# Antibody recognition of a DNA polymerase beta domain-containing protein

The surface covered by the antibody combined two features: a set of strands and loops in which aspartates lay beside hydrophobic side chains, and a helical face bearing a phenylalanine among charged residues. It belonged to a DNA polymerase beta domain-containing protein from Bryobacterales, and the binder was a variable fragment of paired heavy and light chains. All structures and effects described here came from structure prediction, and no binding was measured.

Target sequence: MTLASGIEVSLESLAAICSRYRIRELAVFGSAARGDMRPGSDVDILVEFEPGTHPGLGFFRLEEELSELFGRRVDLGRKSLLKPLVRPSVLRDAVVLYAA

Starting design: VH: EVQLQESGPSLVKPSQTLSLTCSVTGDLVSGHRWSWIRKFPGNKLEYMGYINKLLQEVYHPSLKSRISITRDTSKNQHYLQLSSVTTEDTATYYCANGNQEYWGEGTLVTVSA VL: DIVLTQSPATLSVTPGDSVSLSCRASQSIYTDLHWYQQKSHESPRLLIKYASKLLSGIPSRFSGSGSGTDFTLSINSVETEDFGMYFCQQVLTLPPTFGGGTKLEIK

Computed backbone of the complex, before any changes:
């Protein structure tokens, strides 16, 4: 799959990673989702875990695995922790790449 | 290309709040996750916490009740506040980006009466 | 908290020697270990992520190995610029604790 930014991602590999980390939903947001990404910019990713999942610092290992998959630095955030004031603007641009 | 510089008081009295600034050049503060790490006398390092691009915060459990990390996009800075300090908080304080590839120079803060 | 024990505390070598620095975790951390270098009057510098992933720009004479509880940072043919402190950090559980460091010094 090719994102609007031109980044190519194997959806099979993405699904395997998401399954291992018990991810319910994974989306790209920000400039990578809009297609106006500057060279060298991070890919902004938002995840929601299955209920009862506690990733701990495994969250950072997930970020590293996704960075390898996207071929670019990933900046990972959690959907469930979005503050009310920022939630609408973040979700407006979001493009879902994986849903369990 | 990204450069980080800590600033703030070098001496703080017990029970006060330690406030430090990290000034960022070469990129936008809003575009990164930002961490604070401190180094105690005797070369002991402690990861204090981070704030990410979405303003989500994670802190060292022992500091959680008295630590705050914030940012100001208009000044391109991020901040550490540590309340109710004791002499045991004497350390060199570093700011770093979220993956710790870029570090500030560090600033020594002494907590003393 | 996971305790990381680094040994030896000090390692004195001549440039050109090959050395290994040890980091042992109090419980399994799989491969969730980072290595840092800190030279005198400098900030820490990340060398290796996740036990063995060498960062871009770090000389290939540095390598990391290990999993579980026992980890090694190896320097093949030490250069004069390599002297300083080396720290390991576990990144499996909060808080992400550091080891006490190994000082690499000139003999």
């Amino acid at each position: 799959m090719t994102l609007a930014s031109g980044i190519e991602v194997s959806l099979e590999s993405l699904a395997a990673i998401c399954s291992r980390y018990r991810i319910r939903e994974l989306a790209v947001f920000g400039s990578a989702a809009r297609g106006d990404m500057r060279p060298g910019s991070d890919v902004d990713i938002l995840v929601e875990f299955e209920p009862g999942t506690h990733p701990g610092l495994g969250f950072f290992r997930l970020e590293e695995e996704l960075s390898e998959l996207f071929g670019r630095r990933v900046d990972l955030g959690r959907k469930s922790l979005l503050k009310p004031l920022v939630r609408p603007s973040v979700l407006r641009d979001a493009v879902v790449l994986y849903a369990a | 290309e990204v450069q980080l510089q800590e600033s703030g008081p070098s001496l703080v009295k017990p029970s006060q709040t330690l406030s430090l600034t990290c000034s960022v050049t070469g990129d936008l503060v809003s575009g990164h996750r930002w961490s604070w790490i401190r180094k105690f006398p005797g070369n002991k390092l402690e990861y204090m916490g981070y704030i990410n691009k979405l303003l989500q915060e994670v802190y060292h459990p022992s500091l959680k009740s008295r630590i705050s990390i914030t940012r100001d996009t208009s000044k391109n800075q991020h901040y550490l506040q540590l309340s109710s300090v004791t002499t045991e908080d004497t350390a060199t304080y570093y700011c770093a980006n979220g993956n710790q590839e870029y570090w500030g120079e560090g600033t020594l803060v002494t907590v003393s009466a | 908290d996971i305790v990381l024990t680094q040994s030896p505390a000090t390692l004195s070598v001549t440039p050109g020697d090959s050395v290994s620095l040890s980091c042992r975790a109090s419980q399994s951390i799989y491969t969730d270990l980072h290595w840092y270098q800190q030279k005198s009057h400098e900030s820490p510098r990340l060398l290796i992520k996740y036990a063995s992933k060498l960062l871009s720009g770090i000389p290939s004479r540095f390598s990391g190995s290990g999993s579980g509880t026992d980890f090694t940072l190896s320097i093949n043919s030490v250069e004069t610029e390599d002297f300083g402190m080396y720290f390991c950090q576990q990144v499996l559980t909060l808080p992400p604790t550091f080891g006490g460091g190994t000082k690499l010094e000139i003999k």

Antibody residues carry the prefix H: (heavy) or L: (light) and are numbered sequentially along each chain, while target residues have no prefix. Each candidate was made from, and compared with, the best design so far.

## H:Lys53Arg + L:Asp32Tyr + L:Leu92Ile

H:Lys53 formed salt bridges with Asp44 and Asp75, L:Asp32 formed one with Arg61, and L:Leu92 grazed Leu57 and Gly58. The calculation disfavored this candidate. It could not be placed reliably on the target, so its contacts were unknown and no single change could be blamed.

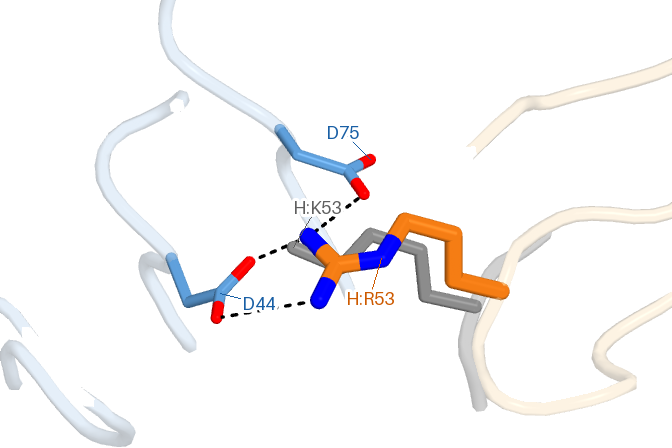
H:Lys53Arg beside Asp44 and Asp75, with the old side chain in gray, the new one in orange and target residues in blue. Only one of the repeated predictions is pictured each time, with dashes for its possible hydrogen bonds; the text goes by what most predictions agree on, which may be fewer bonds.

## H:Leu55Ile

In CDR-H2, H:Leu55 rested against Lys83 and made a backbone hydrogen bond to it. Isoleucine left predicted binding about the same and was not retained. The packing survived without the hydrogen bond, suggesting that this bond contributed little.

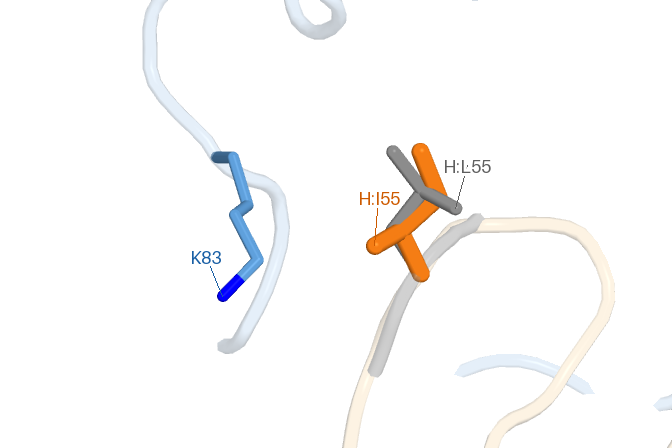
H:Leu55Ile beside Lys83.

## H:Gly31Asp + H:Arg33Lys + L:Val91Thr

H:Gly31 and L:Val91 only brushed Asp42 and Leu57, respectively, whereas H:Arg33 lay against Phe60 and paired with Glu63. The candidate was predicted to bind better and became the best design so far.

H:Asp31 formed a salt bridge with Arg38, H:Lys33 kept the one with Glu63, and L:Thr91 met Phe60. H:His32 also gained a hydrogen bond to Asp42, although H:Lys53 lost its salt bridge with Asp75. The added contacts plausibly outweighed the losses, but the changes were not tested separately.

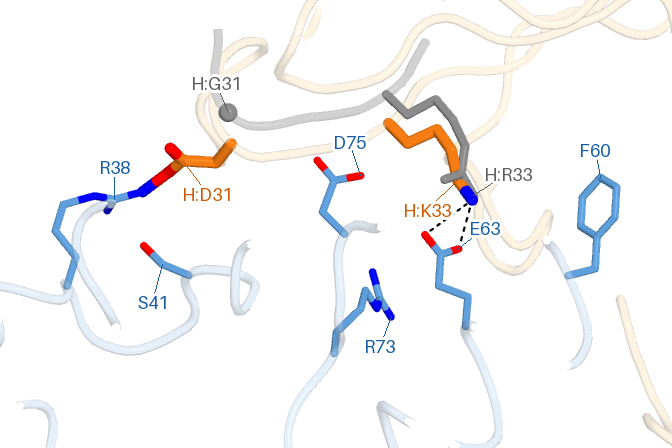
H:Arg33Lys and H:Gly31Asp with Arg38, Phe60, Glu63 and nearby target residues.

## L:Leu94Glu

L:Leu94, in CDR-L3, by now had no persistent contact with the target. Glutamate there was predicted to bind worse. It only skimmed Leu57, and may have been costly because it brought an unpaired charge near a hydrophobic side chain.

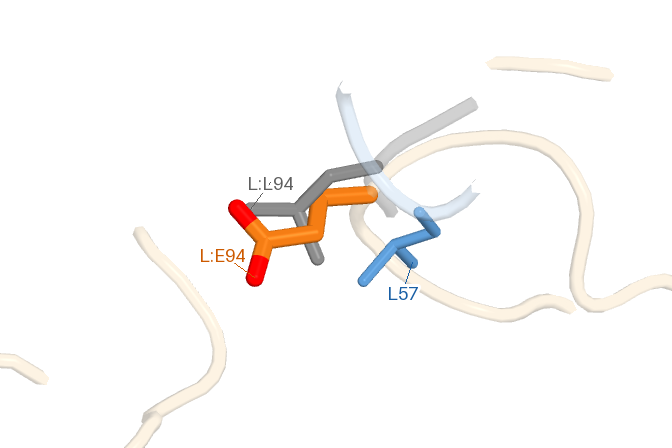
L:Leu94Glu beside Leu57.

## H:Leu54Phe

H:Leu54 sat against Phe29 and Leu82. The calculation favored phenylalanine, which was carried forward. The ring kept Phe29 and, in place of Leu82, reached the strand residues Asp44, Asp75, Leu76 and Gly77. Its broad, flat face probably covered this surface more fully, particularly at Gly77, where no side chain obstructs the backbone. Nearby polar contacts also rearranged, restoring the salt bridge from H:Lys53 to Asp75.

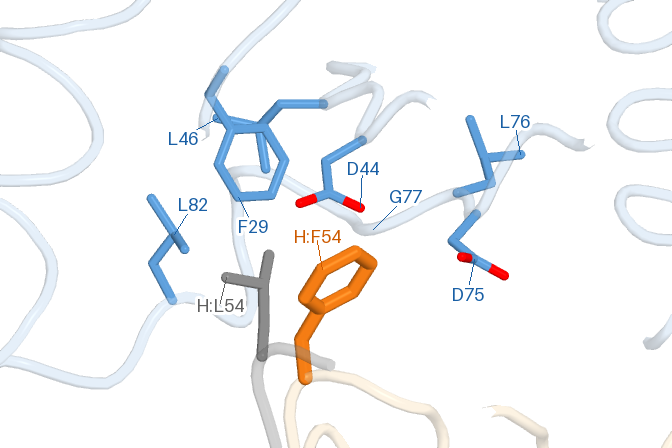
H:Leu54Phe with Phe29, Asp44, Asp75, Leu76, Gly77 and their neighbors.

## H:Tyr50Asn

H:Tyr50 lay against Leu57 and Phe60. With asparagine, the candidate was disfavored. The smaller, polar residue held no lasting contact, presumably leaving these hydrophobic side chains less covered, and H:Leu55 lost its hydrogen bond to Lys83.

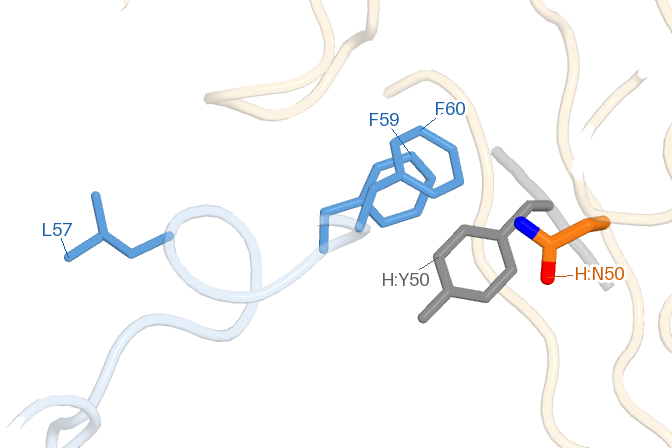
H:Tyr50Asn with Leu57, Phe59 and Phe60.

## H:Lys53Ser

At this stage H:Lys53 formed salt bridges with Asp42, Asp44 and Asp75. The serine candidate was predicted to bind far better and became the best design so far.

H:Ser53 hydrogen-bonded to Asp44 and Asp75 and added a backbone hydrogen bond to Asp75. The antibody shifted on the target, bringing H:Leu28 against Arg38, H:Lys33 against Asp75 and H:His32 back to Asp42, while giving up a few other contacts. Although lysine complemented the acidic cluster in charge, a short hydroxyl side chain probably let the loop seat more snugly.

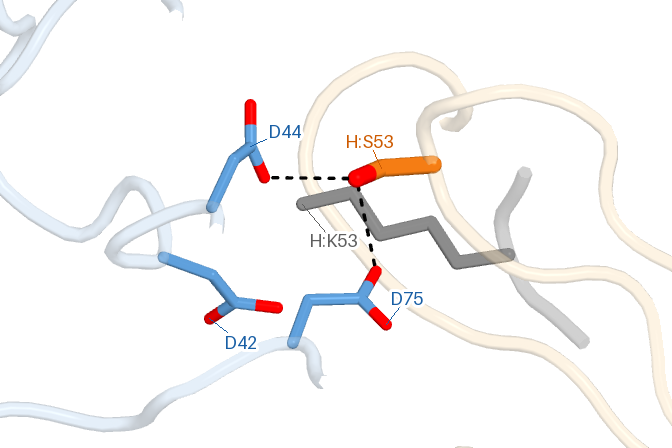
H:Lys53Ser with Asp42, Asp44 and Asp75.

## H:Phe54Ser

The ring of H:Phe54 now spanned Phe29, Asp44, Leu46, Asp75 and Gly77. Serine was predicted to bind worse. It reached only Phe29, while H:Lys33 and H:Asn52 lost their packing with Asp75, and H:Leu55 with Lys83. The ring thus seemed to help position its neighbors as well as cover the target.

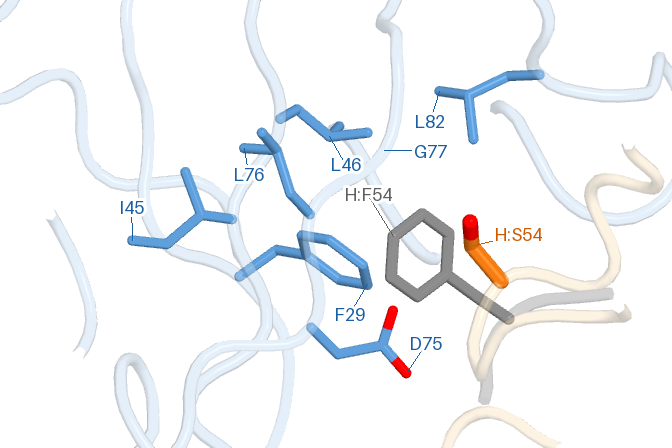
H:Phe54Ser with Phe29, Leu46, Asp75, Gly77 and their neighbors.

## L:Leu92Lys

L:Leu92 leaned on Leu57, and its backbone hydrogen-bonded to that of Gly58. The calculation strongly disfavored lysine, which made only glancing contact with either residue. Heavy-chain contacts also rearranged, with packing lost around Asp75. A charged side chain probably suited Leu57 poorly and unsettled the wider interface.

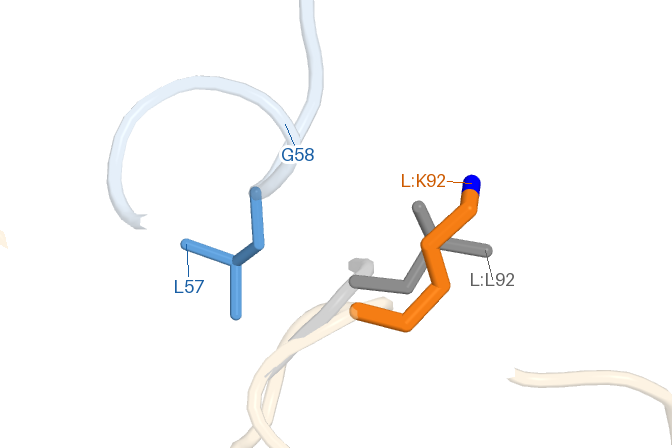
L:Leu92Lys with Leu57 and Gly58.

## H:Phe54Val

Valine replaced the ring that stretched from Phe29 across the strands to Gly77, and this candidate was predicted to bind far worse. H:Val54 touched Phe29 and Leu82 but missed the strand residues, and its neighbors again lost packing with Asp75. Hydrophobicity without reach appeared insufficient, although the contacts did not explain why valine fared worse than serine.

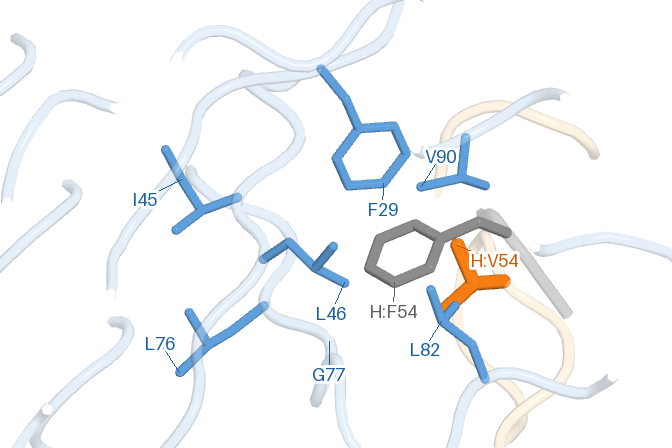
H:Phe54Val with Phe29, Leu46, Gly77, Leu82 and their neighbors.

## H:Asn52Asp

H:Asn52 rested against Asp75. Its conversion to aspartate was strongly disfavored. The new residue scarcely met Asp75, Leu76 or Gly77, and H:Phe54 also lost Asp75. Since the two side chains are nearly identical in shape, repulsion between carboxylates was the likely cause.

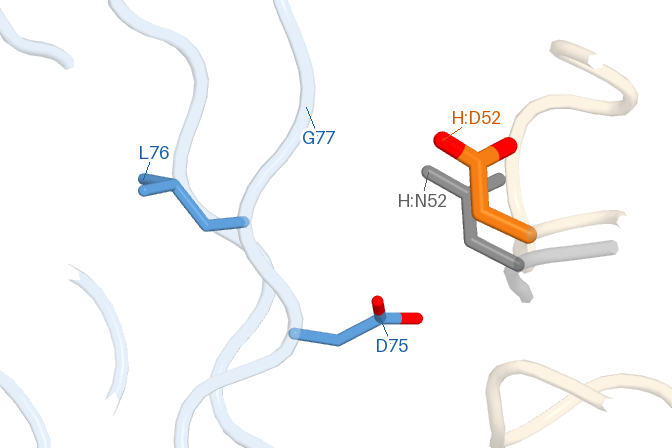
H:Asn52Asp with Asp75, Leu76 and Gly77.

## H:Leu28Pro

In CDR-H1, H:Leu28 lay against Arg38. Predicted binding was far worse with proline. The Arg38 contact persisted, so it could not account for the result, but H:Asn52 and H:Phe54 lost their packing with Asp75. Leucine may have helped set the approach of the heavy chain in a way that proline could not.

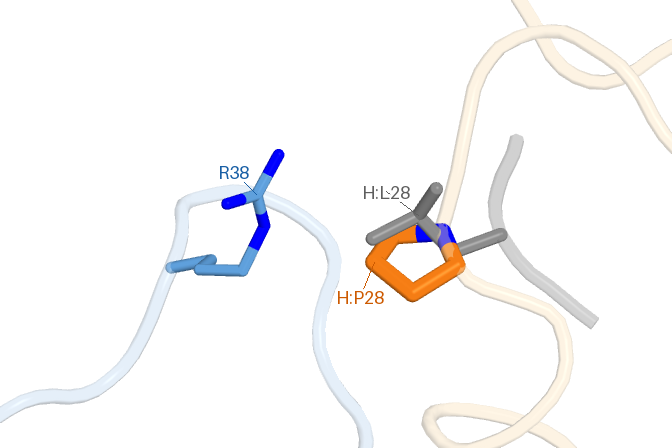
H:Leu28Pro beside Arg38.

## H:Asn99Lys

H:Asn99, in CDR-H3, made only slight contact with Arg73. The calculation was essentially indifferent to lysine, and asparagine was kept. H:Lys99 formed a salt bridge with Glu64, and H:Glu101 gained one with Arg73. The lysine also pressed against the like-charged Arg73, so attraction and repulsion may have cancelled.

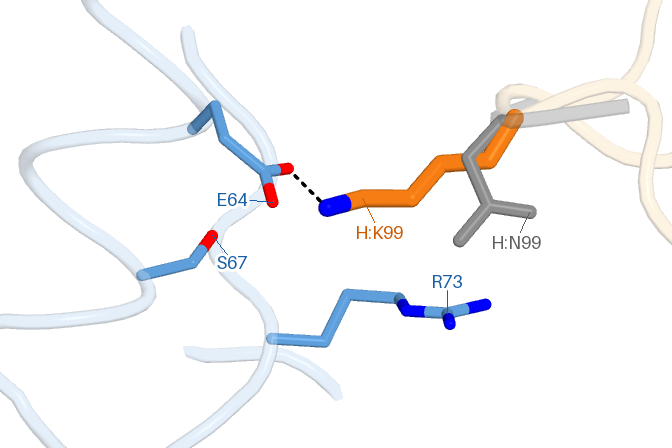
H:Asn99Lys with Glu64, Ser67 and Arg73.

## H:Leu28Ser

Serine was substituted for the leucine adjoining Arg38, and the calculation strongly disfavored it. H:Ser28 hardly reached Arg38, and H:Lys33, H:Asn52 and H:Phe54 all lost their packing with Asp75. As with proline, removing leucine appeared to disturb the fit well beyond its own contact.

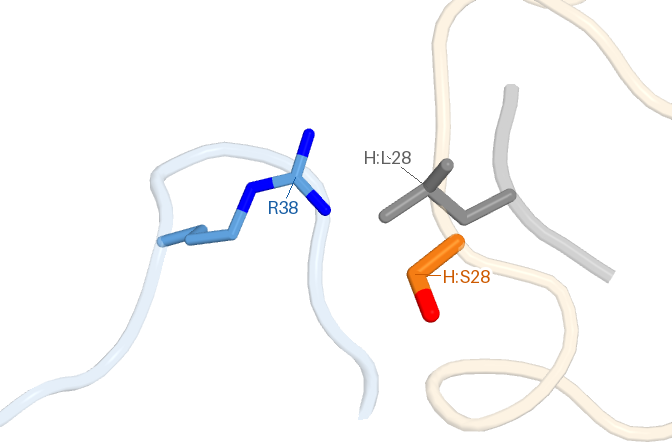
H:Leu28Ser beside Arg38.

## H:Leu28Lys + H:Phe54Tyr + L:Thr91Ile

These changes affected the contacts of H:Leu28 with Arg38, H:Phe54 with Phe29 and the strands, and L:Thr91 with Phe60. The candidate was predicted to bind far worse, and no dependable arrangement of the complex emerged. Losing H:Leu28 may have contributed, given the other substitutions there, but tyrosine and isoleucine could not be judged individually.

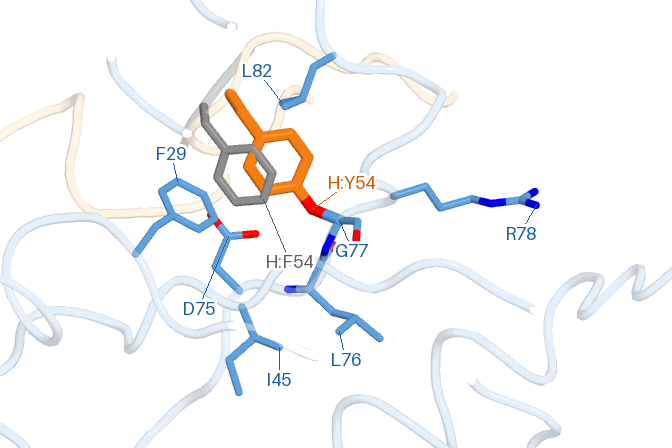
H:Phe54Tyr with Phe29, Asp75, Gly77, Leu82 and their neighbors.

## H:Phe54Leu + L:Leu94Phe + L:Pro95Ala

H:Phe54 covered Phe29 and the strands, L:Leu94 grazed Gly56 and Phe60, and L:Pro95 had no stable contact. The combination was disfavored. L:Phe94 gained packing with Phe60, and L:Ala95 remained uninvolved. H:Leu54 met Phe29, Leu82 and Val90 but left the strands, a loss that resembled the valine candidate and may have contributed here.

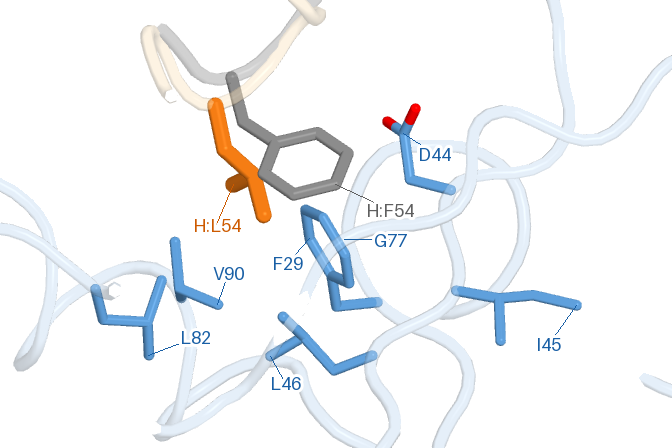
H:Phe54Leu with Phe29, Asp44, Gly77, Leu82, Val90 and their neighbors.

## H:Gln56Val + H:Glu57Trp + L:Pro96Leu

H:Gln56 touched Gly77 and Leu81 and hydrogen-bonded to the Arg78 backbone, H:Glu57 paired with Lys83, and L:Pro96 met Phe60. Together, the changes were predicted to bind worse. H:Val56 lay against Leu81 and Leu82, H:Trp57 against Lys83, and L:Leu96 against Phe60, while H:Leu55 and L:Thr91 lost their contacts. Hydrophobic packing apparently did not repay the lost hydrogen bond and salt bridge, though no change was isolated.

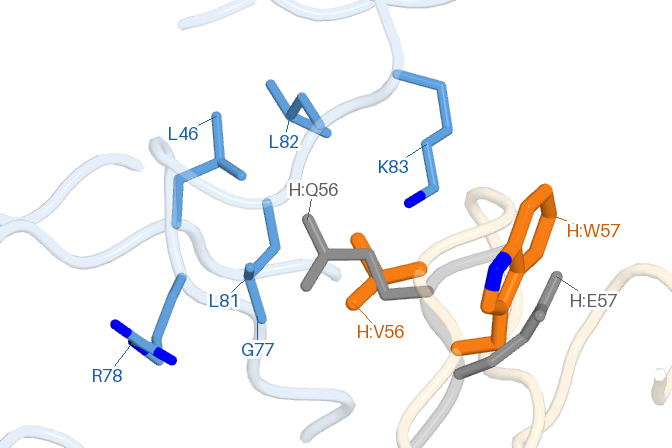
H:Gln56Val and H:Glu57Trp with Gly77, Arg78, Leu81, Leu82, Lys83 and Leu46.

## H:Ser53His + L:Thr31Tyr + L:Pro96Ile

H:Ser53 hydrogen-bonded to Asp44 and Asp75, L:Thr31 did so to Arg61, and L:Pro96 adjoined Phe60. The calculation disfavored this candidate. H:His53 kept the bond to Asp44 and the backbone bond to Asp75, but lost the other Asp75 bond. L:Tyr31 traded its hydrogen bond for packing with Arg61, and L:Ile96 retained Phe60. Crowding by histidine was plausible, but could not be separated from the light-chain changes.

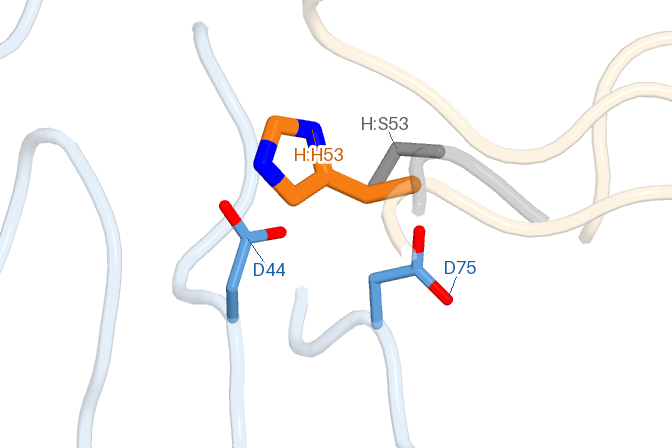
H:Ser53His with Asp44 and Asp75.

## The resulting design

The best design overall carried H:Gly31Asp + H:Arg33Lys + H:Lys53Ser + H:Leu54Phe + L:Val91Thr. It was predicted to bind far better than the starting design, with a confidently modelled interface.

Final design: VH: EVQLQESGPSLVKPSQTLSLTCSVTGDLVSDHKWSWIRKFPGNKLEYMGYINSFLQEVYHPSLKSRISITRDTSKNQHYLQLSSVTTEDTATYYCANGNQEYWGEGTLVTVSA VL: DIVLTQSPATLSVTPGDSVSLSCRASQSIYTDLHWYQQKSHESPRLLIKYASKLLSGIPSRFSGSGSGTDFTLSINSVETEDFGMYFCQQTLTLPPTFGGGTKLEIK

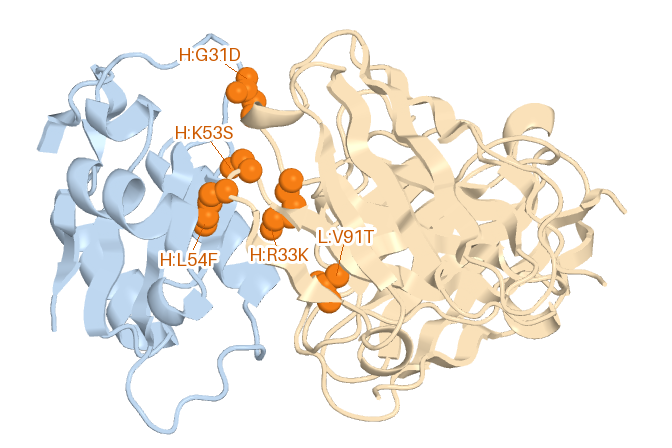
The whole final complex, with the target in pale blue, the binder in pale orange and side chains that differ from the start as orange spheres.

## What the predictions favor at this surface

On the strands, the predictions favored a close fit by CDR-H2: a small hydrogen-bonding serine at H:53 for Asp44 and Asp75, a phenylalanine at H:54 across Phe29, Leu46 and Gly77, and a neutral asparagine at H:52. They also favored leucine at H:28 beside Arg38, an aromatic residue at H:50 against Phe60, and a hydrophobic one at L:92 against Leu57.

Salt bridges from H:Lys33 to Glu63, H:Glu57 to Lys83, L:Asp32 to Arg61, L:Lys49 to Glu64 and L:Lys53 to Glu68 completed the modelled interface, although their individual contributions were not established.

The predictions argued against a long side chain at H:53, a small one at H:54, a negative charge beside Asp75, charged residues near Leu57, and replacement of H:Leu28. Overall, they favored preserving the close packing around Asp75 over adding charge pairs.